The target is the YtxH domain-containing protein from Katanobacteria.

Target sequence: MNNNNNANKSLLSALFGAAIGAAAVYLSDRKNREKVKTKWEELKDQGSEKIEEIKDKVDKTKNKAEEELDEMKRGIAR

Starting binder sequence: SLSSAERARISREIYNIIKMQFTLVIFREEPGVDDADVREAEALLRQAGEDPDEAARRFERVLRRRSPRLARFYRAL

Co-folded model of the target and the binder:
């Protein structure tokens, strides 16, 4: 409890770094960038709600970042 | 370990950071957006870990100044 401030700040930095990294890996693939751009263009043209596929990809990327964090916590604890 | 409430808050903050990154893919190519706009949005993303909710609000304002339609897309995510 007494020394949690520094550990919590270090853990939060690792969490947000993992999230940025996971999204960067996903978005480094041209096919994935084109999917995002295509859904945006469909929204503009049709005015319809096509957002759910992008929300799903954001959520999956979040889940992968959380998995990477759990792996990092195990590695750090060793 | 983290409490359930802390895990939920952090999960939401991670989601918000990732949706900023996804939206930036579009913003870079949006008509009427110049390099300074992109640099401003990128700076907010780089600093987001310090206060993710504030970063998300400011990011939306940057989007809205140039593309109200894209800002609505971002908010709906």

All structures and binding effects described here are computational predictions, with no experimental measurement behind them.

## Step 1

Y15→L + I26→F alters the binder's first helix, where Y15 rests against target V58, D59 and K62, and I26 against target V36 and W40. The variant ranks lower than the starting design, which remains the baseline. It has no reliable modelled placement, so neither the lost aromatic ring at 15 nor the added bulk at 26 can be singled out.

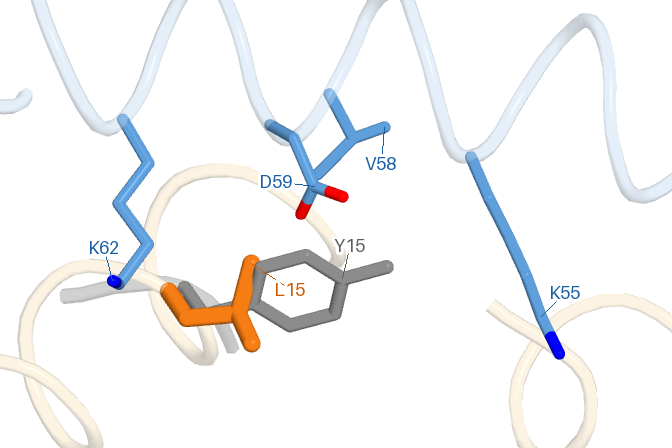
Y15→L beside target V58, D59 and K62, with the old side chain gray, the new one orange and target residues blue. The close-ups each come from a single predicted structure, whose polar contacts are dashed; a bond that most other predictions lack is treated as absent in the text.

## Step 2

In S11→Y + R69→V, the binder replaces a first-helix serine that hydrogen-bonds to target K62 and E66, and a fourth-helix arginine lying along target W40 and K44. The pair is predicted to be deleterious and is dropped. The binding mode is uncertain; tyrosine may crowd the serine's polar site, or valine may fall short of the arginine's partners.

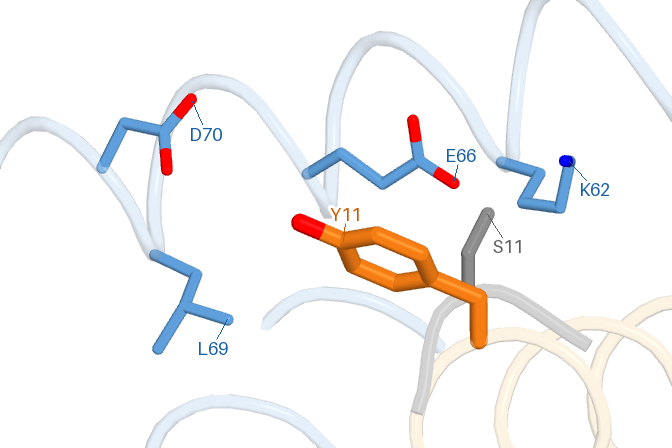
S11→Y near target K62, E66, L69 and D70.

## Step 3

L2→W changes a loop residue near the binder's N-terminus that has no consistent contact with the target. The modelled interface improves greatly, and this variant becomes the baseline.

W2 lies against target L11, L69 and K73. The broad indole ring probably covers leucines and the hydrocarbon part of a lysine that the smaller side chain left unused. Nearby contacts also shift: binder I10 moves from target L12 to L11, binder E13 moves from target F16 to L15, and binder I14 leaves target F16 while binder I17 gains target A19.

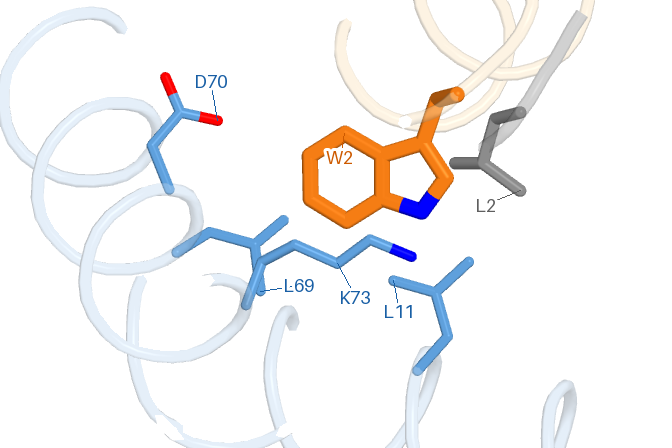
L2→W with target L11, L69, D70 and K73.

## Step 4

F73→D replaces a ring on the binder's fourth helix that nestles among target W40, L43, I51 and I54. The mutation is predicted to be highly damaging and is not kept. No dependable complex emerges. In this background, a short, charged side chain probably leaves the hydrophobic patch poorly covered.

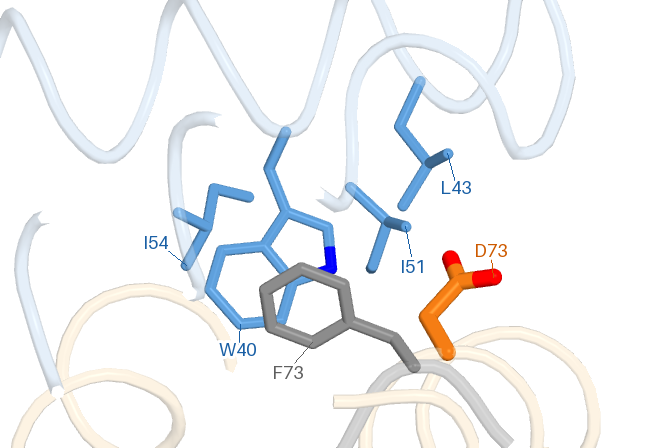
F73→D among target W40, L43, I51 and I54.

## Step 5

The next combination is I26→F + R46→N + A76→D + L77→K. Binder I26 contacts target V36 and W40, and the terminal L77 contacts target I51, I54 and K55. Binder R46 only grazes target F16, as A76 does target I51 and K55.

The variant ranks far lower, leaving the baseline unchanged, and its position on the target is unresolved. New charges beside the target's isoleucines are a plausible cause, although I26→F, shared with step 1, could also contribute.

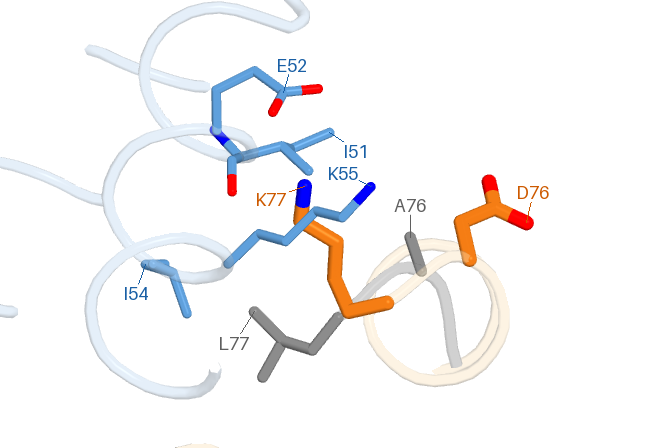
L77→K and A76→D near target I51, E52, I54 and K55.

## Step 6

L77→A, on its own, shortens the binder's last side chain, which sits against target I51, I54 and K55. It is predicted to impair binding severely and is discarded. The model no longer settles on an arrangement. Because alanine adds no charge, the result suggests that the leucine's nonpolar bulk matters, despite its place in a terminal loop.

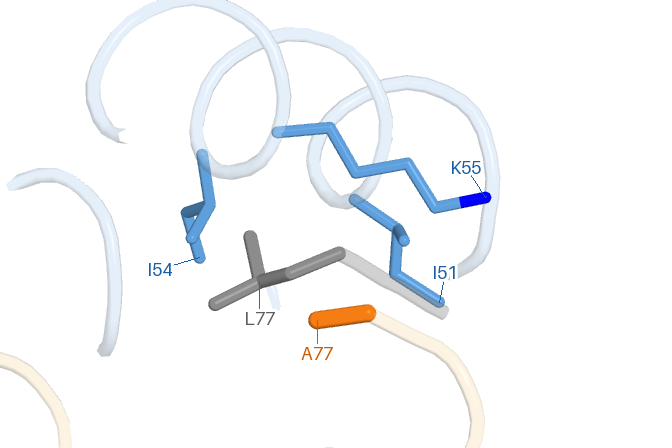
L77→A beside target I51, I54 and K55.

## Step 7

F22→Y + G49→R involves the binder's first and second helices. F22 is surrounded by target Y26, L27, V36, K57 and V58, while G49 has only marginal contact with target L12 and F16. The combination is predicted to be beneficial and becomes the baseline.

Y22 retains the ring's contacts and adds a hydrogen bond to target T61. R49 extends along target S13 and F16, and binder V25 gains target V36. Either the added hydroxyl or the long side chain replacing glycine could explain the gain; their effects are not separated.

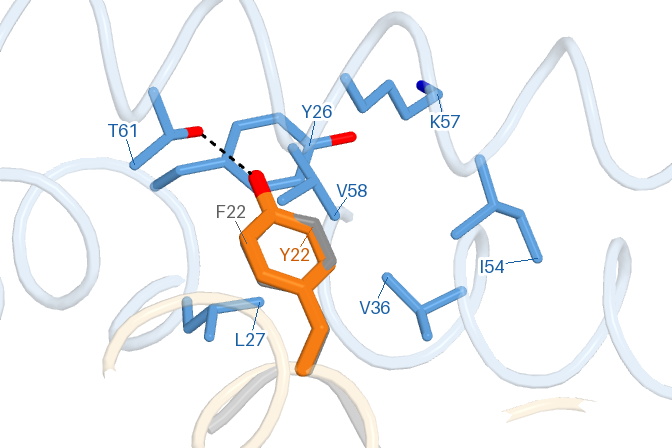
F22→Y among target Y26, L27, V36, K57, V58 and T61.

## Step 8

I18→V + I26→V removes a carbon from each of two side chains on the binder's first helix. I18 touches target A19, V58, T61 and K62, and I26 touches target V36 and W40. The modelled interface deteriorates sharply, so the baseline stands.

V18 no longer reaches target A19, nor V26 target V36. Binder I10 and E13 also lose target L15 and return to target L12 and F16, respectively. Looser central packing may let the helix slip in this setting.

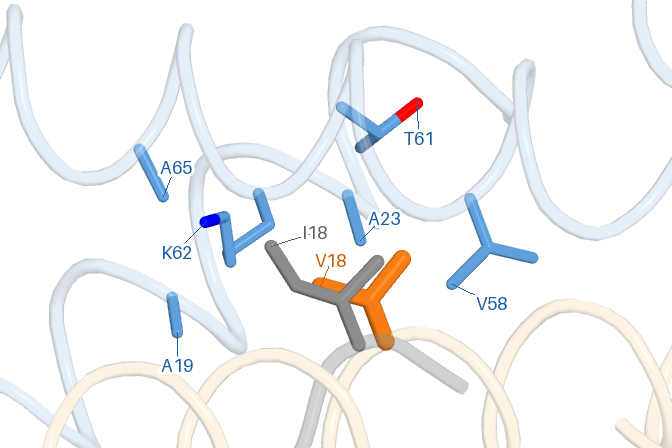
I18→V with target A19, A23, V58, T61 and K62.

## Step 9

This step tests E13→D + Y15→T + E29→D + L77→F. In the baseline, binder E13 contacts target L15, Y15 contacts target V58 and K62, E29 contacts target K37, and L77 contacts target I51, I54 and K55. The set ranks lower and is not retained.

D13 keeps its partner and D29 forms a salt bridge with target K37, but T15 merely brushes target K62. F77 trades target I51 for V58, and binder S11 loses its hydrogen bond to target K62. Weaker coverage around that lysine may outweigh the salt bridge, though no mutation is isolated.

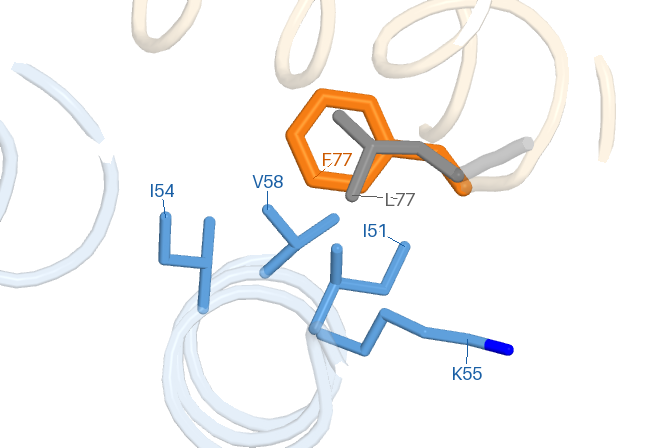
L77→F near target I51, I54, K55 and V58.

## Step 10

I26→V is now made alone, at the binder position facing target V36 and W40. It is predicted to be strongly deleterious, and the baseline keeps isoleucine.

V26 touches only target W40. Farther away, binder W2 loses target K73, binder R7 approaches that same positively charged lysine, and binder I10 shifts from target L11 to L12. A small local gap thus seems to disturb the helix's seating in this background, which could suffice to explain step 8.

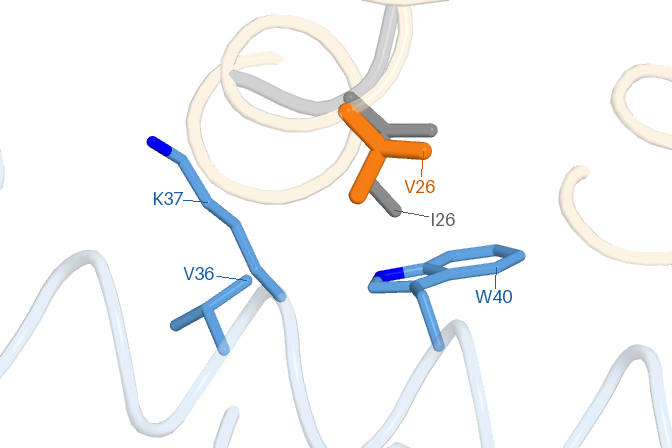
I26→V beside target V36, K37 and W40.

## Step 11

L70→Y puts an aromatic ring on the binder's fourth helix, where leucine leans on target W40. The change is predicted to impair binding and is set aside.

Y70 keeps target W40 and adds K44, but binder R69 loses target W40 and binder F73 loses target I51 and I54. The larger side chain apparently gains its contact at its neighbours' expense.

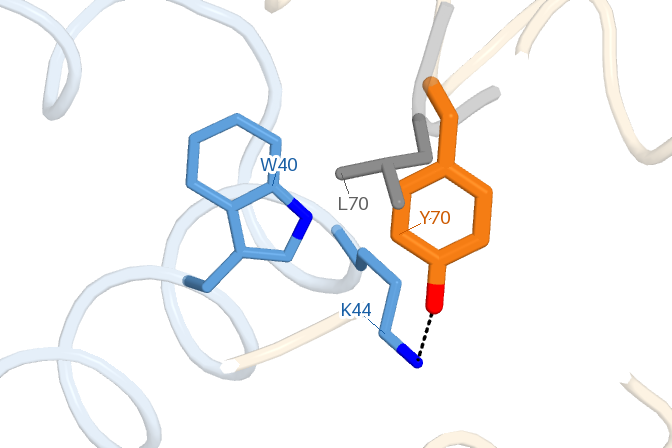
L70→Y next to target W40 and K44.

## Step 12

F73→D is applied to the baseline carrying Y22 and R49, in which binder F73 still contacts target W40, L43, I51 and I54. The variant ranks much lower and is rejected.

D73 retains only target L43. Binder I10 loses target L11 and L15, and binder R7 comes close to the like-charged target K73. As in step 4, aspartate seems unable to replace the ring while the surrounding residues stay as they are.

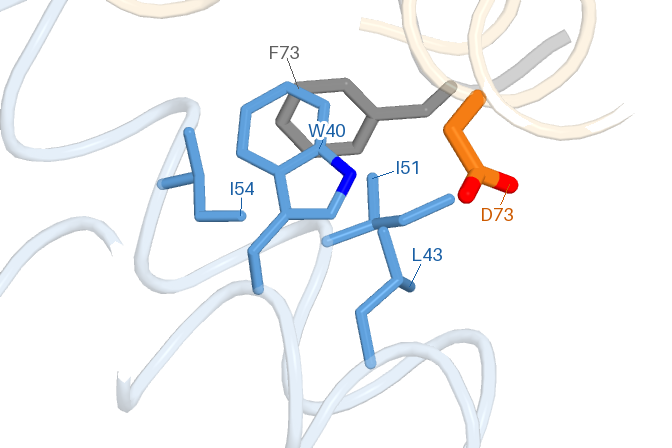
F73→D with target W40, L43, I51 and I54.

## Step 13

E13→H + I18→M + L45→K + L77→Q spans much of the binder. E13 touches target L15; I18 touches target A19, V58, T61 and K62; L45 touches target I20; and L77 touches target I51, I54 and K55.

The set is predicted to be very damaging and is not carried forward. Without a trustworthy placement, new contacts cannot be assigned. Replacing both leucines with polar residues is a likely liability, consistent with the sensitivity of position 77 in step 6.

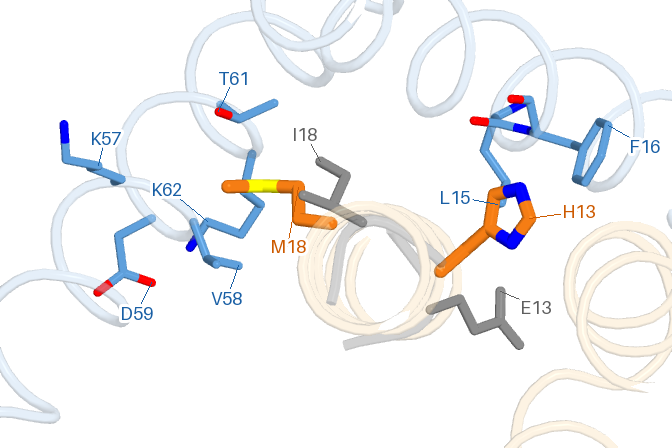
I18→M and E13→H, overlaid on the baseline's pose, near target L15, F16, V58, T61 and K62.

## Step 14

The mutations here are Y15→K + V25→P + R46→A + R49→G. Binder Y15 meets target V58 and K62, V25 meets target L27, R33 and V36, R46 skims target F16, and R49 lies along target S13 and F16.

The variant ranks far below the baseline, which is retained, and no convincing binding mode is found. Proline may distort the first helix, and glycine removes the side chain at 49, but the individual effects are unknown.

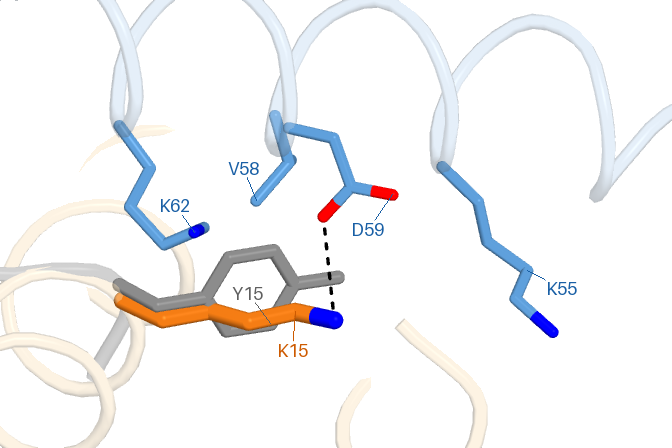
Y15→K near target K55, V58, D59 and K62.

## Step 15

S11→R + E13→R + Y15→A + R49→K replaces binder S11, hydrogen-bonded to target K62 and E66; E13, against target L15; Y15, against target V58 and K62; and R49, against target S13 and F16.

Together they are predicted to impair binding greatly, and none is kept. The complex is too uncertain to inspect. Added positive charge near target K62, or lost coverage of target V58, could be responsible.

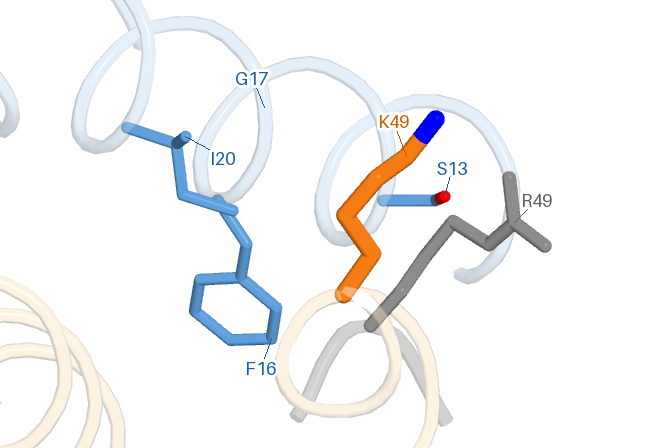
R49→K beside target S13, F16, G17 and I20.

## Step 16

Y15→K + I18→V + I26→V + F73→D combines previously tested mutations. Binder Y15 contacts target V58 and K62; I18 contacts target A19, V58, T61 and K62; I26 contacts target V36 and W40; and F73 contacts target W40, L43, I51 and I54. The combination is predicted to be advantageous and becomes the baseline.

K15 keeps the tyrosine's partners and forms a salt bridge with target D59. V18 loses target K62, and V26 loses target V36. D73 gives up the aliphatic patch but hydrogen-bonds to target W40, a residue that binder L77 now reaches and binder R69 leaves.

I26→V and F73→D were each strongly deleterious alone in the predictions, so their effects appear to depend on context. The smaller side chains may jointly allow a new fit around target W40, perhaps helped by the salt bridge. The contacts do not fully explain the reversal, and no single mutation can be credited.

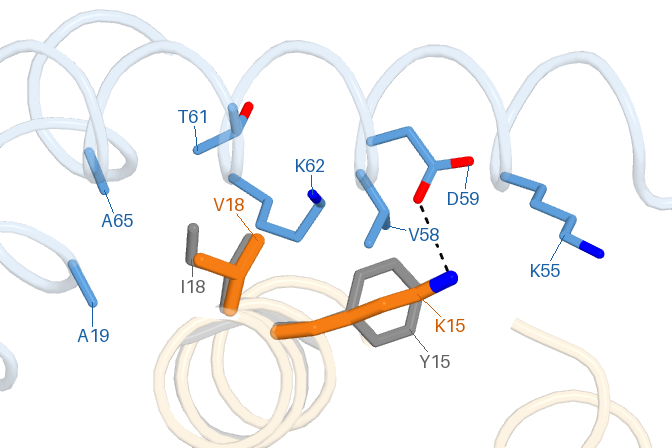
I18→V and Y15→K with target A19, V58, D59, T61 and K62.

## Step 17

In W2→I + I14→R + V18→Q + L77→Y, binder W2 starts against target L11 and K73, and I14 against target L15, K62, A65 and E66. Binder V18 touches target A19, V58 and T61, and L77 touches target W40, I51, I54 and K55.

The variant ranks far lower and is discarded, with no well-defined pose. Losing the indole and placing polar groups at 14 and 18 probably both disrupt nonpolar packing; the role of Y77 is unclear.

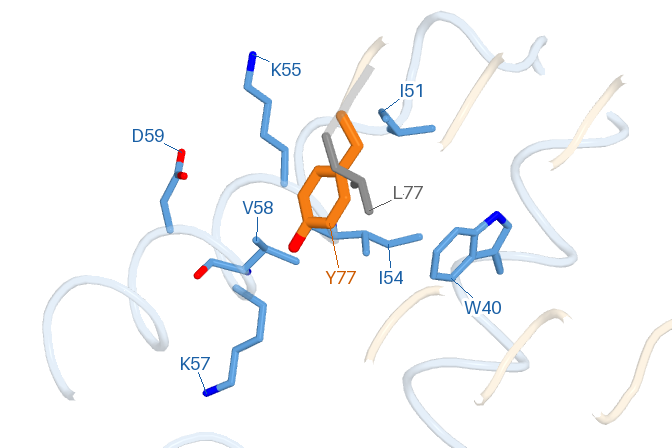
L77→Y, superimposed on the baseline's pose, near target W40, I51, I54 and K55.

## Step 18

Q21→V + Y22→I changes adjacent residues on the binder's first helix. Q21 hydrogen-bonds to the backbone of target A19 and touches target I20 and A23. Y22 contacts target Y26, L27, V36, K57 and V58 and hydrogen-bonds to target T61.

The pair is predicted to be severely damaging, so the baseline is unchanged. The variant cannot be placed reliably. Both replacements are shorter and lack side-chain hydrogen-bonding groups, which may cost this central region both reach and polar anchoring.

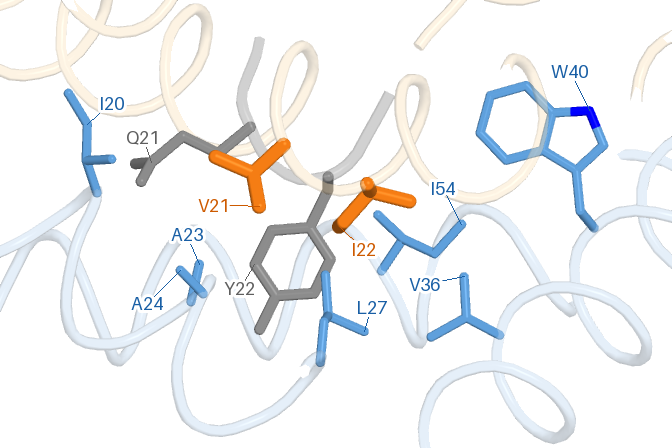
Y22→I and Q21→V among target I20, A23, L27, V36 and I54.

## Final design and target preferences

The best design is that of step 16, which ranks far above the start and has a confidently predicted interface. It carries L2→W + Y15→K + I18→V + F22→Y + I26→V + G49→R + F73→D.

Final binder sequence: SWSSAERARISREIKNIVKMQYTLVVFREEPGVDDADVREAEALLRQAREDPDEAARRFERVLRRRSPRLARDYRAL

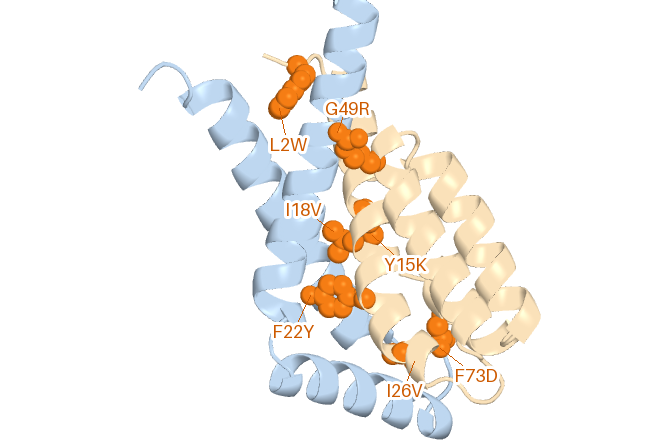
The final complex, with the target pale blue, the binder pale orange and side chains that differ from the start shown as orange spheres.

The predictions favor nonpolar coverage along the target's helices, anchored near both binder termini. The clearest single-mutation evidence supports tryptophan at 2, by target L11 and K73, and leucine rather than alanine at 77, by target I51 and I54. Between them, the preferred binder has aliphatic residues at 10, 14, 18, 25 and 26, and an aromatic ring at 22 whose hydroxyl can reach target T61.

Polar residues in this model have specific partners: binder R7 with target D70, S11 with target K62 and E66, K15 with target D59, Q21 with the target A19 backbone, E29 with target K37, and R49 with target S13. Their separate contributions are untested.

Around target W40, the predictions favor leucine over tyrosine at binder position 70, and either I26 with F73 or V26 with D73, the latter supported only alongside K15 and V18. They argue against making either of those swaps alone or truncating L77. Less directly, they discourage polar replacements at 14, 18 or 77 and proline within the first helix.